# Substitutions in a nanobody designed against TusB

The target is the sulfurtransferase complex subunit TusB from Kushneria.

Target sequence: MNTLHLVNRSPFATRILDELAAAVCEGDHVLLIEDGVYAACGTALSDFPKGIKLWALEEDCVSRGIVPSEFPKRVDMAGFVDLTARAHRCVSWF

Starting nanobody, numbered sequentially along the chain: QVQLQESGGGLVQPGGSLRLSCTASESISDIFYMGWYRQISGKERELVARIFSRSGGTDYSDSVKGRFTITRDNTKNTVYLQMNSLKRGDTAVYYCNADFYEPSTDDDIWGQGTQVTVSS

In silico complex, binder last:
């Protein structure tokens, strides 16, 4: 039973990643959207729990000028739809 | 362990067409997406096209939209890349790629690559 966690708040302006890390379970997915994609910068995700798939929405990264990297991988809107279709539940961290 | 086998590469003139295929050794229902990346000589690999296996949704790079079409045949565990209106700039090694939905120690898998050359 897996959860898709949607995160739209920047880790540089909030404690969102600490809260999220305490809530995730192995097998969960995290999708960074809007300002949440700033977590893909620097070392913000370096201590995040293992056993979790982390994604960033491509459209939001491009609009913010975030340079492509190997981690986190990106999905577009089609990938977002697929993630929501597979998840047992979705939790928004807005 | 899922293995990917590509075929269909080759030499073609500008304006021509090629069809690549990639077959997964096991059912693709466990795969999150399958698709194609390419590596143009001297550049990093870039997404060309992928298809999300549950929804059937597709994602194309801007450089190939309108010219390339990805499709799948779930009964054969195979995806196809139809490449039309080929340009010299499409010359690259094309790699089949798949990623799994479930988190694991091995993230994604890659084929060995197939050369596409667009030249007169």
């Amino acid at each position: 039973m897996n959860t898709l966690h949607l995160v739209n708040r920047s880790p540089f302006a909030t404690r969102i990643l600490d809260e999220l890390a305490a809530a995730v379970c192995e097998g969960d997915h995290v999708l960074l959207i809007e300002d949440g994609v700033y977590a893909a910068c620097g070392t913000a995700l370096s201590d995040f729990p293992k056993g979790i798939k982390l994604w960033a929405l491509e459209e939001d990264c491009v609009s913010r000028g975030i340079v492509p990297s190997e981690f986190p991988k990106r999905v577009d809107m089609a990938g977002f739809v697929d993630l929501t279709a597979r998840a047992h539940r979705c939790v928004s961290w807005f | 362990q899922v293995q990917l086998q590509e075929s269909g590469g080759g030499l073609v003139q500008p304006g021509g067409s090629l069809r690549l295929s990639c077959t997964a050794s096991e059912s693709i229902s466990d795969i999150f997406y399958m698709g194609w990346y390419r590596q143009i000589s001297g550049k990093e690999r870039e997404l060309v096209a992928r298809i999300f296996s549950r929804s059937g949704g597709t994602d194309y790079s801007d450089s190939v939209k309108g010219r390339f079409t990805i499709t799948r045949d779930n009964t054969k565990n195979t995806v196809y890349l139809q490449m039309n209106s080929l340009k010299r700039g499409d010359t690259a090694v094309y790699y089949c790629n798949a990623d799994f939905y479930e988190p694991s120690t091995d993230d994604d898998i890659w084929g060995q690559g197939t050369q596409v050359t667009v030249s007169s």

All structures and outcomes here come from computational predictions of the binding interface, and none has been measured.

## Mutant 1: Phe52 to His, Phe100 to Ile

Changing Phe52 to His in CDR2 and Phe100 to Ile in CDR3 raises computed binding above the starting design. Phe52 lies against the target's Ala78, Gly79 and Asp82. Histidine keeps a ring against Ala78 and Asp82 and adds a hydrogen bond to Asp82, which phenylalanine's side chain cannot make. Position 100 bonds to the target's Lys53 through its backbone, and isoleucine preserves that.

Nearby, the binder's Tyr33 moves from the target's Trp55 to Val75 and gains a hydrogen bond to the backbone of Asp76, while the binder's Ile31 loses its bond to Arg86. The new bonds may explain the gain, but neither substitution is tested alone here. Both carry forward in the template, the best design so far.

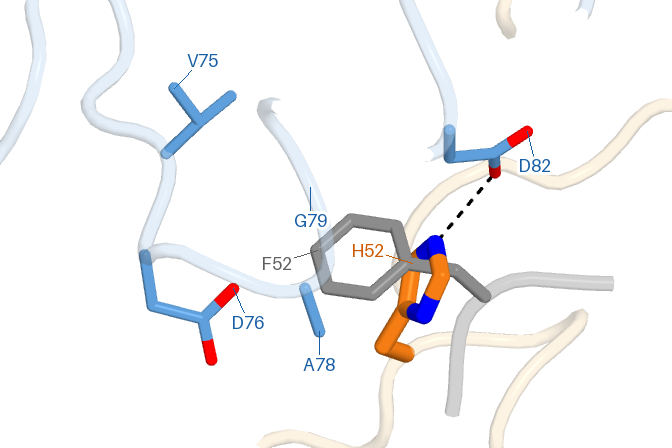
Phe52 to His near the target's Ala78, Gly79 and Asp82, with the old side chain in gray, the new one in orange and target residues in blue. These views use one predicted model apiece and draw its polar contacts as dashes; the text counts only contacts that most of the models share.

## Mutant 2: Asp99 to Leu

With Asp99 to Leu in CDR3, the nanobody is predicted to bind better. In the starting design, Asp99 forms salt bridges with the target's Lys53 and Lys73, but in the template it merely rests against Lys73. Leucine keeps that contact and also reaches the target's Trp55. An indole ring and the hydrocarbon stem of a lysine plausibly suit a nonpolar neighbor better than an unpaired carboxylate.

The binder's Asp107 also picks up a salt bridge with Lys53, while its Tyr101 loses a backbone hydrogen bond to the target's His29. Leu99 joins the template.

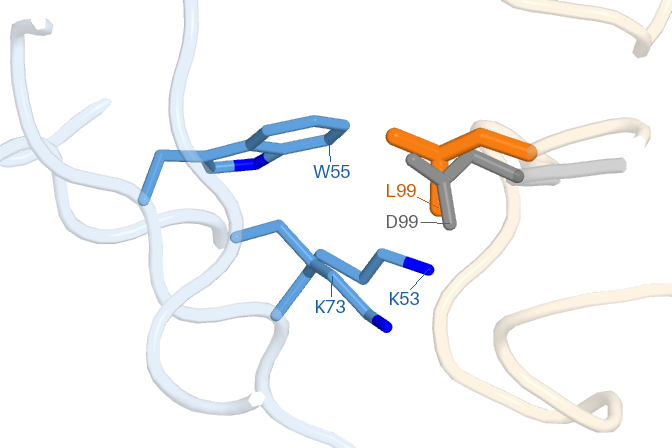
Asp99 to Leu, with the target's Lys53, Trp55 and Lys73.

## Mutant 3: Ser29 to Pro, Gly57 to Ser, Asn97 to Asp

This mutant combines Ser29 to Pro in CDR1, Gly57 to Ser in CDR2 and Asn97 to Asp in CDR3, and it scores above the template. Position 29 gives up a faint contact with the target's Arg86, Ser57 just brushes the target's Asp76 and Ala78, and position 97 has no lasting contact in either form.

These contacts do not explain the gain. Proline and the loss of a glycine may stiffen the loops, but that is conjecture. All three substitutions are kept.

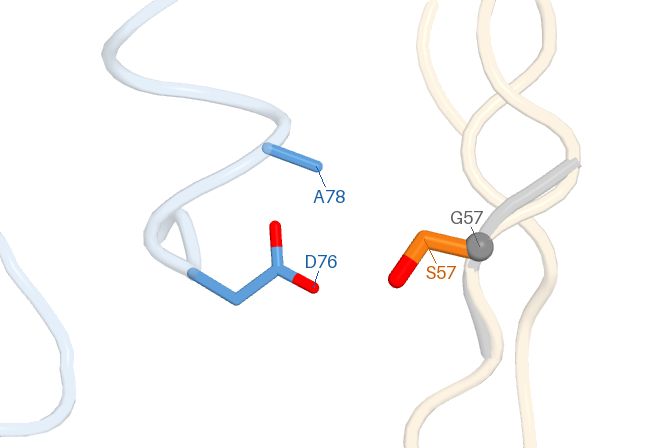
Gly57 to Ser, with the target's Asp76 and Ala78.

## Mutant 4: Phe32 to Asp, Ser55 to Asp, Ser57 to Arg

Phe32 to Asp in CDR1, together with Ser55 to Asp and Ser57 to Arg in CDR2, sends computed binding sharply down. The prediction no longer settles on a reliable complex.

The two serines only graze the target, whereas Phe32 fits among its Trp55, Gly79, Asp82, Leu83 and Arg86. Putting a small acid into that partly hydrophobic site, beside another acid, is the likeliest problem, though the other two new charges could contribute. The template is unchanged.

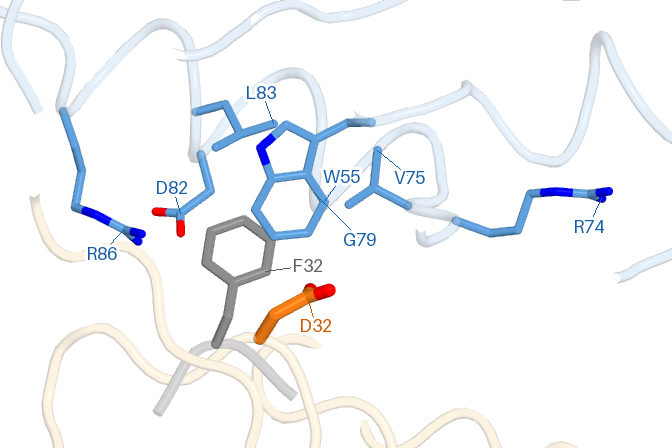
Phe32 to Asp, with target residues including Trp55, Gly79, Asp82, Leu83 and Arg86.

## Mutant 5: Arg54 to Glu

Arg54 to Glu in CDR2 leaves computed binding about level. The arginine lies along the target's Asp82 and Arg86, forming a salt bridge with the first while bringing its positive charge close to the second. Glutamate loses both the attraction and the repulsion but stays against Asp82, and the binder's His52 adds a contact with Gly79.

The mixed charges of this patch may be why a charge reversal matters so little. The template keeps Arg54.

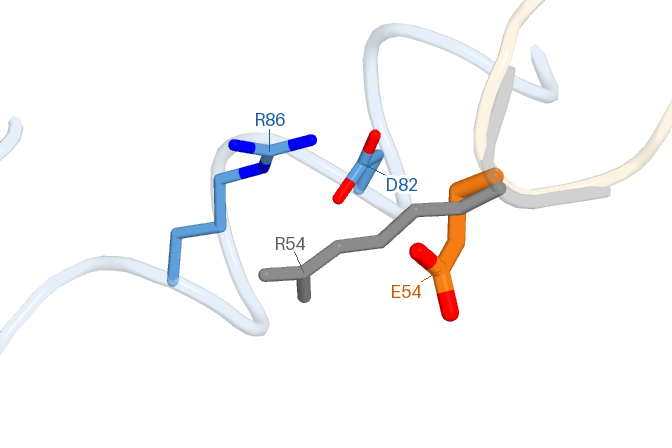
Arg54 to Glu, with the target's Asp82 and Arg86.

## Mutant 6: Arg54 to Asp

The Arg54 to Asp mutant scores far below the template. Aspartate makes a salt bridge with the target's Arg86, but it puts negative charge near Asp82 and no longer nestles against either residue. The binder's Tyr33 also loses its hydrogen bond to the backbone of the target's Asp76, although Ile31 regains its bond to Arg86.

Since glutamate is tolerated, negative charge alone cannot be the cause. The shorter side chain probably holds its carboxylate in a worse place and offers less surface for contact. Arg54 stays.

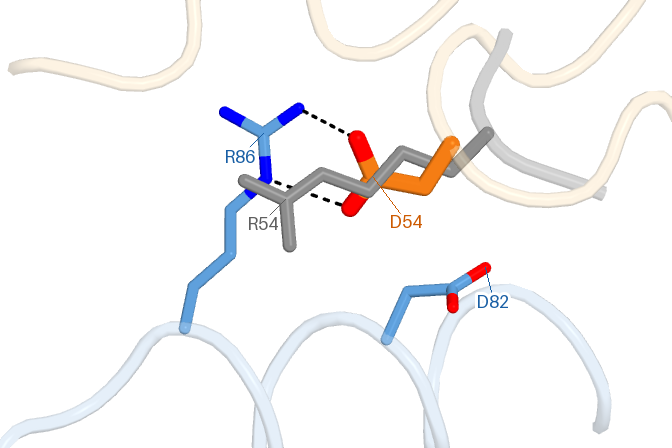
Arg54 to Asp, with the target's Asp82 and Arg86.

## Mutant 7: Glu102 to Gln

After Glu102 to Gln in CDR3, predicted binding is essentially unchanged. The glutamate has only a glancing contact with the target's Lys53, and the glutamine bonds to that residue through the backbone. Neither side chain appears to do much at the interface, so the charge seems dispensable. The substitution is not carried forward.

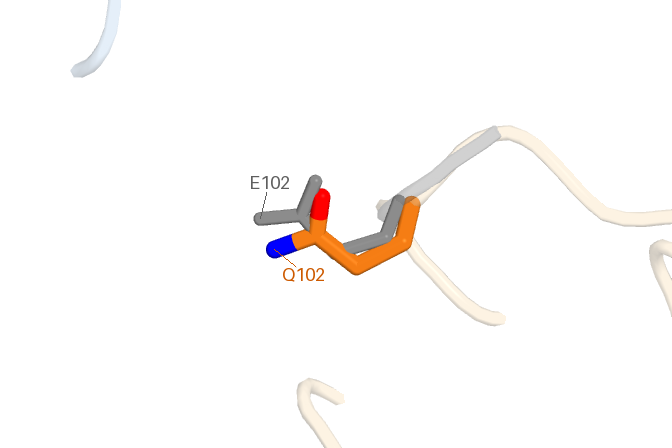
Glu102 to Gln, with no target residue near enough to be drawn.

## Mutant 8: Phe32 to Val, Tyr33 to Trp

Two neighboring CDR1 substitutions, Phe32 to Val and Tyr33 to Trp, make the nanobody bind much worse in the prediction, with no dependable placement on the target.

Valine is hydrophobic but probably too short to span the site Phe32 fills. Tyr33 sits against the target's Val75 and Asp76 and hydrogen-bonds to both the backbone and the side chain of Asp76. Tryptophan is bulkier and lacks its hydroxyl. Either change could be responsible, and neither is kept.

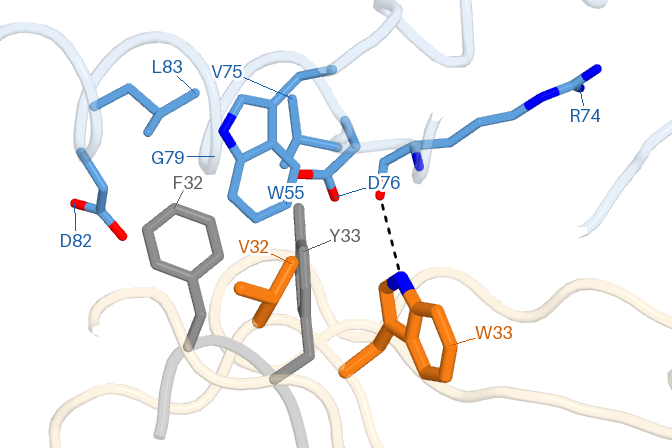
Phe32 to Val and Tyr33 to Trp, with target residues including Trp55, Val75, Asp76 and Leu83.

## Mutant 9: Tyr101 to His

Computed binding drops steeply with Tyr101 to His in CDR3, and the modelled complex becomes uncertain. Tyr101 lies against the target's His29, Leu83 and Arg86 and forms a hydrogen bond with its Asn2. Histidine is shorter and more polar, so it probably can neither reach Asn2 nor cover Leu83 as well. Tyr101 remains in the template.

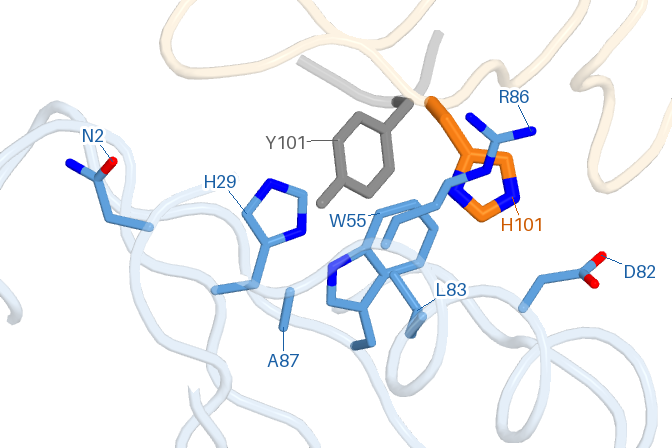
Tyr101 to His, with target residues including Asn2, His29, Leu83 and Arg86.

## Mutant 10: Arg54 to Gln, Leu99 to Gln, Ile100 to Asp

Combining Arg54 to Gln, Leu99 to Gln and Ile100 to Asp gives a score well below the template's. Gln54 has no salt bridge and hardly meets the target's Asp82. Gln99 still touches the target's Trp55 and Lys73, but with a polar amide, and Asp100 retains the backbone bond to Lys53.

The binder's Asp107 loses its salt bridge with Lys53, while its Arg45 gains one with the target's Glu70. A more polar CDR3 may fit this surface less well, but the cost cannot be divided among the three substitutions. All are dropped.

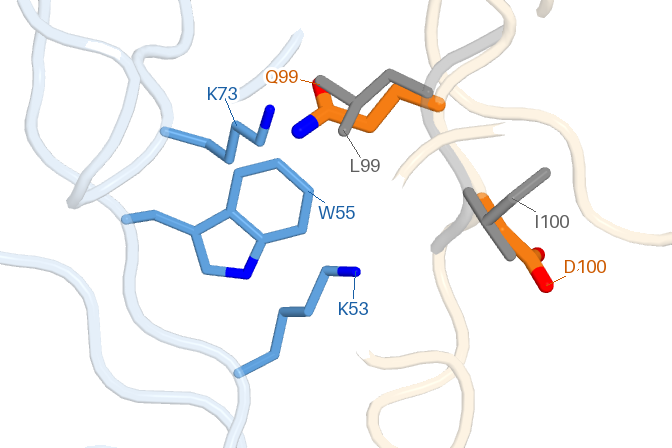
Leu99 to Gln and Ile100 to Asp, with the target's Lys53, Trp55 and Lys73.

## Mutant 11: His52 to Phe

His52 to Phe restores the starting residue, and the mutant is predicted to bind far worse. The nanobody shifts on the target. Phe52 only skims the target's Asp76, and the contacts with Ala78 and Asp82 are gone, hydrogen bond included. The binder's Tyr33 loses Val75 and both of its bonds to Asp76.

This single substitution shows that His52 matters in the current template, probably because its bond to Asp82 helps hold CDR1 and CDR2 in register. His52 is retained.

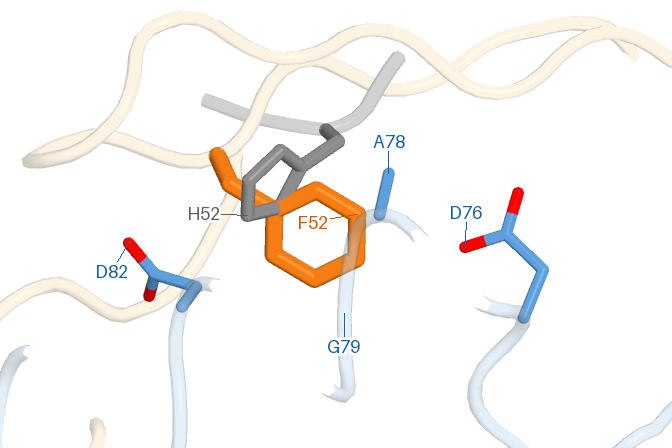
His52 to Phe, with the target's Asp76, Ala78, Gly79 and Asp82.

## Mutant 12: Phe32 to Asn

On its own, Phe32 to Asn causes a large fall in computed binding. Asparagine still touches the target's Trp55 but loses Gly79, Asp82, Leu83 and Arg86. This isolates the value of Phe32, whose broad ring seems to bridge the Trp55 strand and the neighboring helix in a way a small polar group cannot. The template keeps the phenylalanine.

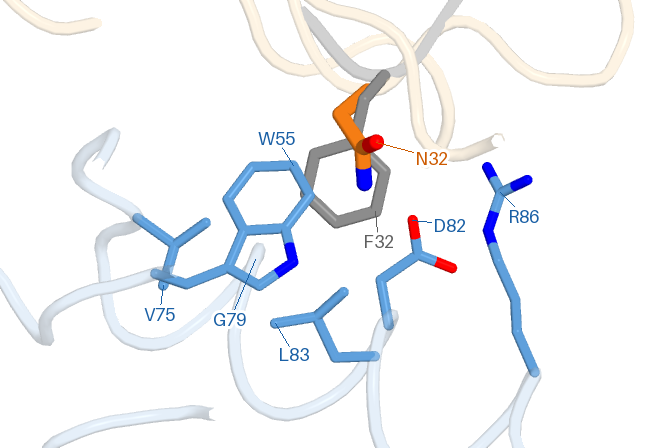
Phe32 to Asn, with target residues including Trp55, Gly79, Asp82, Leu83 and Arg86.

## Mutant 13: Phe32 to Ser, Tyr33 to Phe, Arg50 to Asp

With Phe32 to Ser and Tyr33 to Phe in CDR1, plus Arg50 to Asp in CDR2, the design scores far lower and has no trustworthy modelled position.

Each substitution removes something the template uses: the ring at 32, the hydroxyl at 33 beside the target's Asp76, and the arginine that hydrogen-bonds to the backbone of the target's Arg74. Losing Phe32 might be enough by itself, so this says little about the other two. None is adopted.

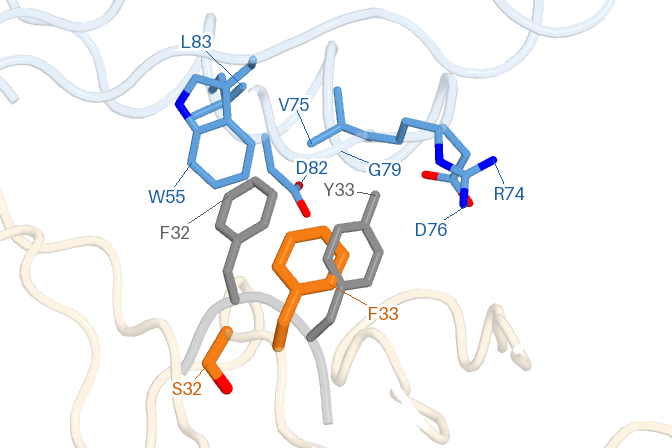
Tyr33 to Phe and Phe32 to Ser, with target residues including Trp55, Val75, Asp76 and Leu83.

## Mutant 14: Arg54 to His, Asp107 to Glu

Computed binding goes a long way down when Arg54 to His is paired with Asp107 to Glu in CDR3. His54 leaves the target's Asp82 and settles against Ala85 and Arg86. Asp107 touches the target's Lys53 and Lys73 and forms a salt bridge with Lys53, whereas Glu107 makes no consistent contact despite having the same charge.

The extra methylene may misplace the carboxylate, but the loss of Asp82 contact at position 54 could matter as much. The template stands.

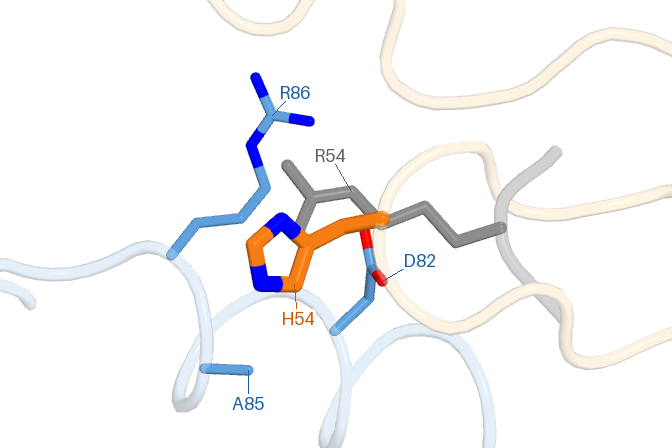
Arg54 to His, with the target's Asp82, Ala85 and Arg86.

## Mutant 15: Tyr33 to Leu, Asp107 to Tyr

Tyr33 to Leu with Asp107 to Tyr is predicted to bind much worse, and no convincing complex emerges. Leucine's side chain cannot hydrogen-bond to the target's Asp76, and tyrosine cannot form a salt bridge with its Lys53. Polar anchors in two separate loops are removed at once, so their shares of the loss are unknown. Both substitutions are discarded.

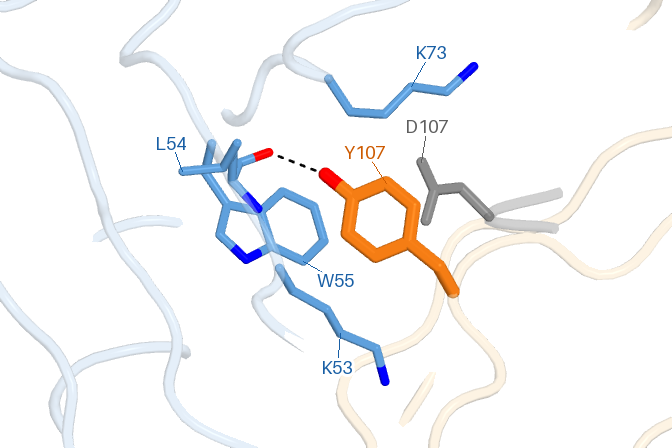
Asp107 to Tyr, with the target's Lys53, Leu54, Trp55 and Lys73.

## Mutant 16: Arg54 to Lys, Tyr101 to Leu, Asp108 to Glu

A mutant carrying Arg54 to Lys, Tyr101 to Leu and Asp108 to Glu scores below the template. Lys54 preserves the salt bridge with the target's Asp82, and Glu108 in CDR3 preserves the one with Lys73. Leu101 keeps the target's Leu83 and Arg86 and adds Trp55, but gives up His29 and the bond to Asn2. The binder's Ile100 also loses its backbone bond to Lys53.

Position 101 is the likeliest source of the decline, though it is not isolated. The milder result than with histidine suggests that nonpolar bulk does part of tyrosine's job. Nothing is carried forward.

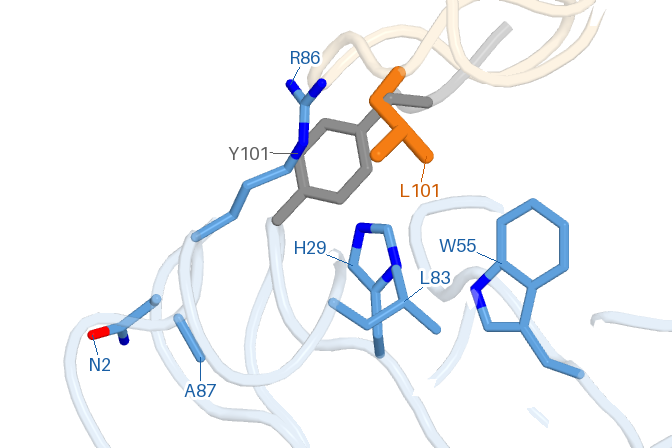
Tyr101 to Leu, with target residues including Asn2, His29, Trp55, Leu83 and Arg86.

## Mutant 17: Arg50 to Leu, Leu99 to Thr

Arg50 to Leu and Leu99 to Thr together lower computed binding. Leu50 touches the target's Arg74 but cannot hydrogen-bond to its backbone as arginine does. Thr99 still meets the target's Trp55 and Lys73, though with less nonpolar surface than leucine. Either loss could outweigh the binder's new contacts, from Tyr33 to Gly79 and from Tyr37 to Glu70. The template is again retained.

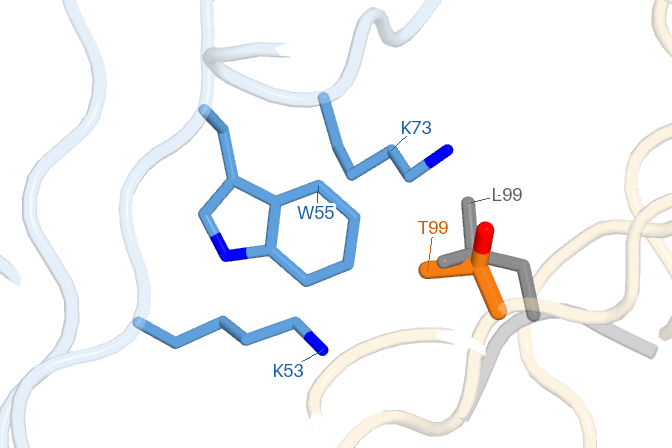
Leu99 to Thr, with the target's Lys53, Trp55 and Lys73.

## The best design

Mutant 3 is the best overall. It carries Pro29, His52, Ser57, Asp97, Leu99 and Ile100, has a confidently modelled interface, and is predicted to bind far better than the starting nanobody.

Final sequence: QVQLQESGGGLVQPGGSLRLSCTASESIPDIFYMGWYRQISGKERELVARIHSRSGSTDYSDSVKGRFTITRDNTKNTVYLQMNSLKRGDTAVYYCDALIYEPSTDDDIWGQGTQVTVSS

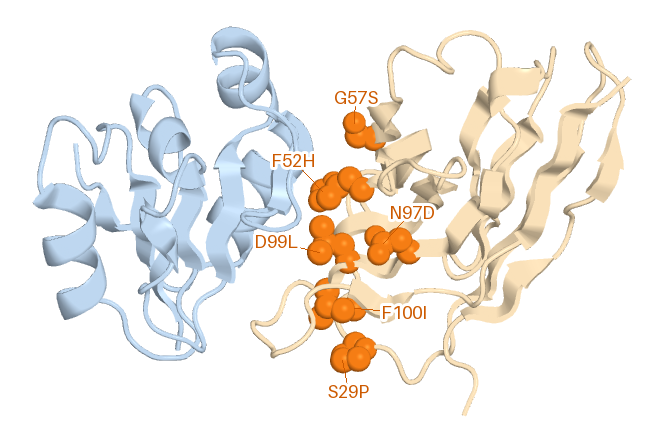
The final complex, with the target in pale blue, the binder in pale orange and side chains that differ from the start as orange spheres.

## What TusB wants from a binder

The predictions favor large or nonpolar side chains over the target's Trp55 and Leu83: phenylalanine at binder position 32, leucine at 99 and tyrosine at 101, where it also bonds to Asn2. Histidine at 52 supplies a hydrogen bond to the target's Asp82. Single substitutions support all four choices.

Around them, the favored design pairs the binder's Tyr33 with Asp76, Arg50 with the backbone of Arg74, Asp107 with Lys53, and Asp108 with Lys73. These positions change only in combinations, so their individual importance is less certain. Position 100 bonds through its backbone, and position 102 accepts glutamate or glutamine. At 54, arginine and glutamate do about equally well, suggesting that lying against the target's Asp82 matters more than the sign of the charge.

The predictions argue against small or polar replacements for Phe32, histidine at 101, phenylalanine at 52, and aspartate at 54 or 99.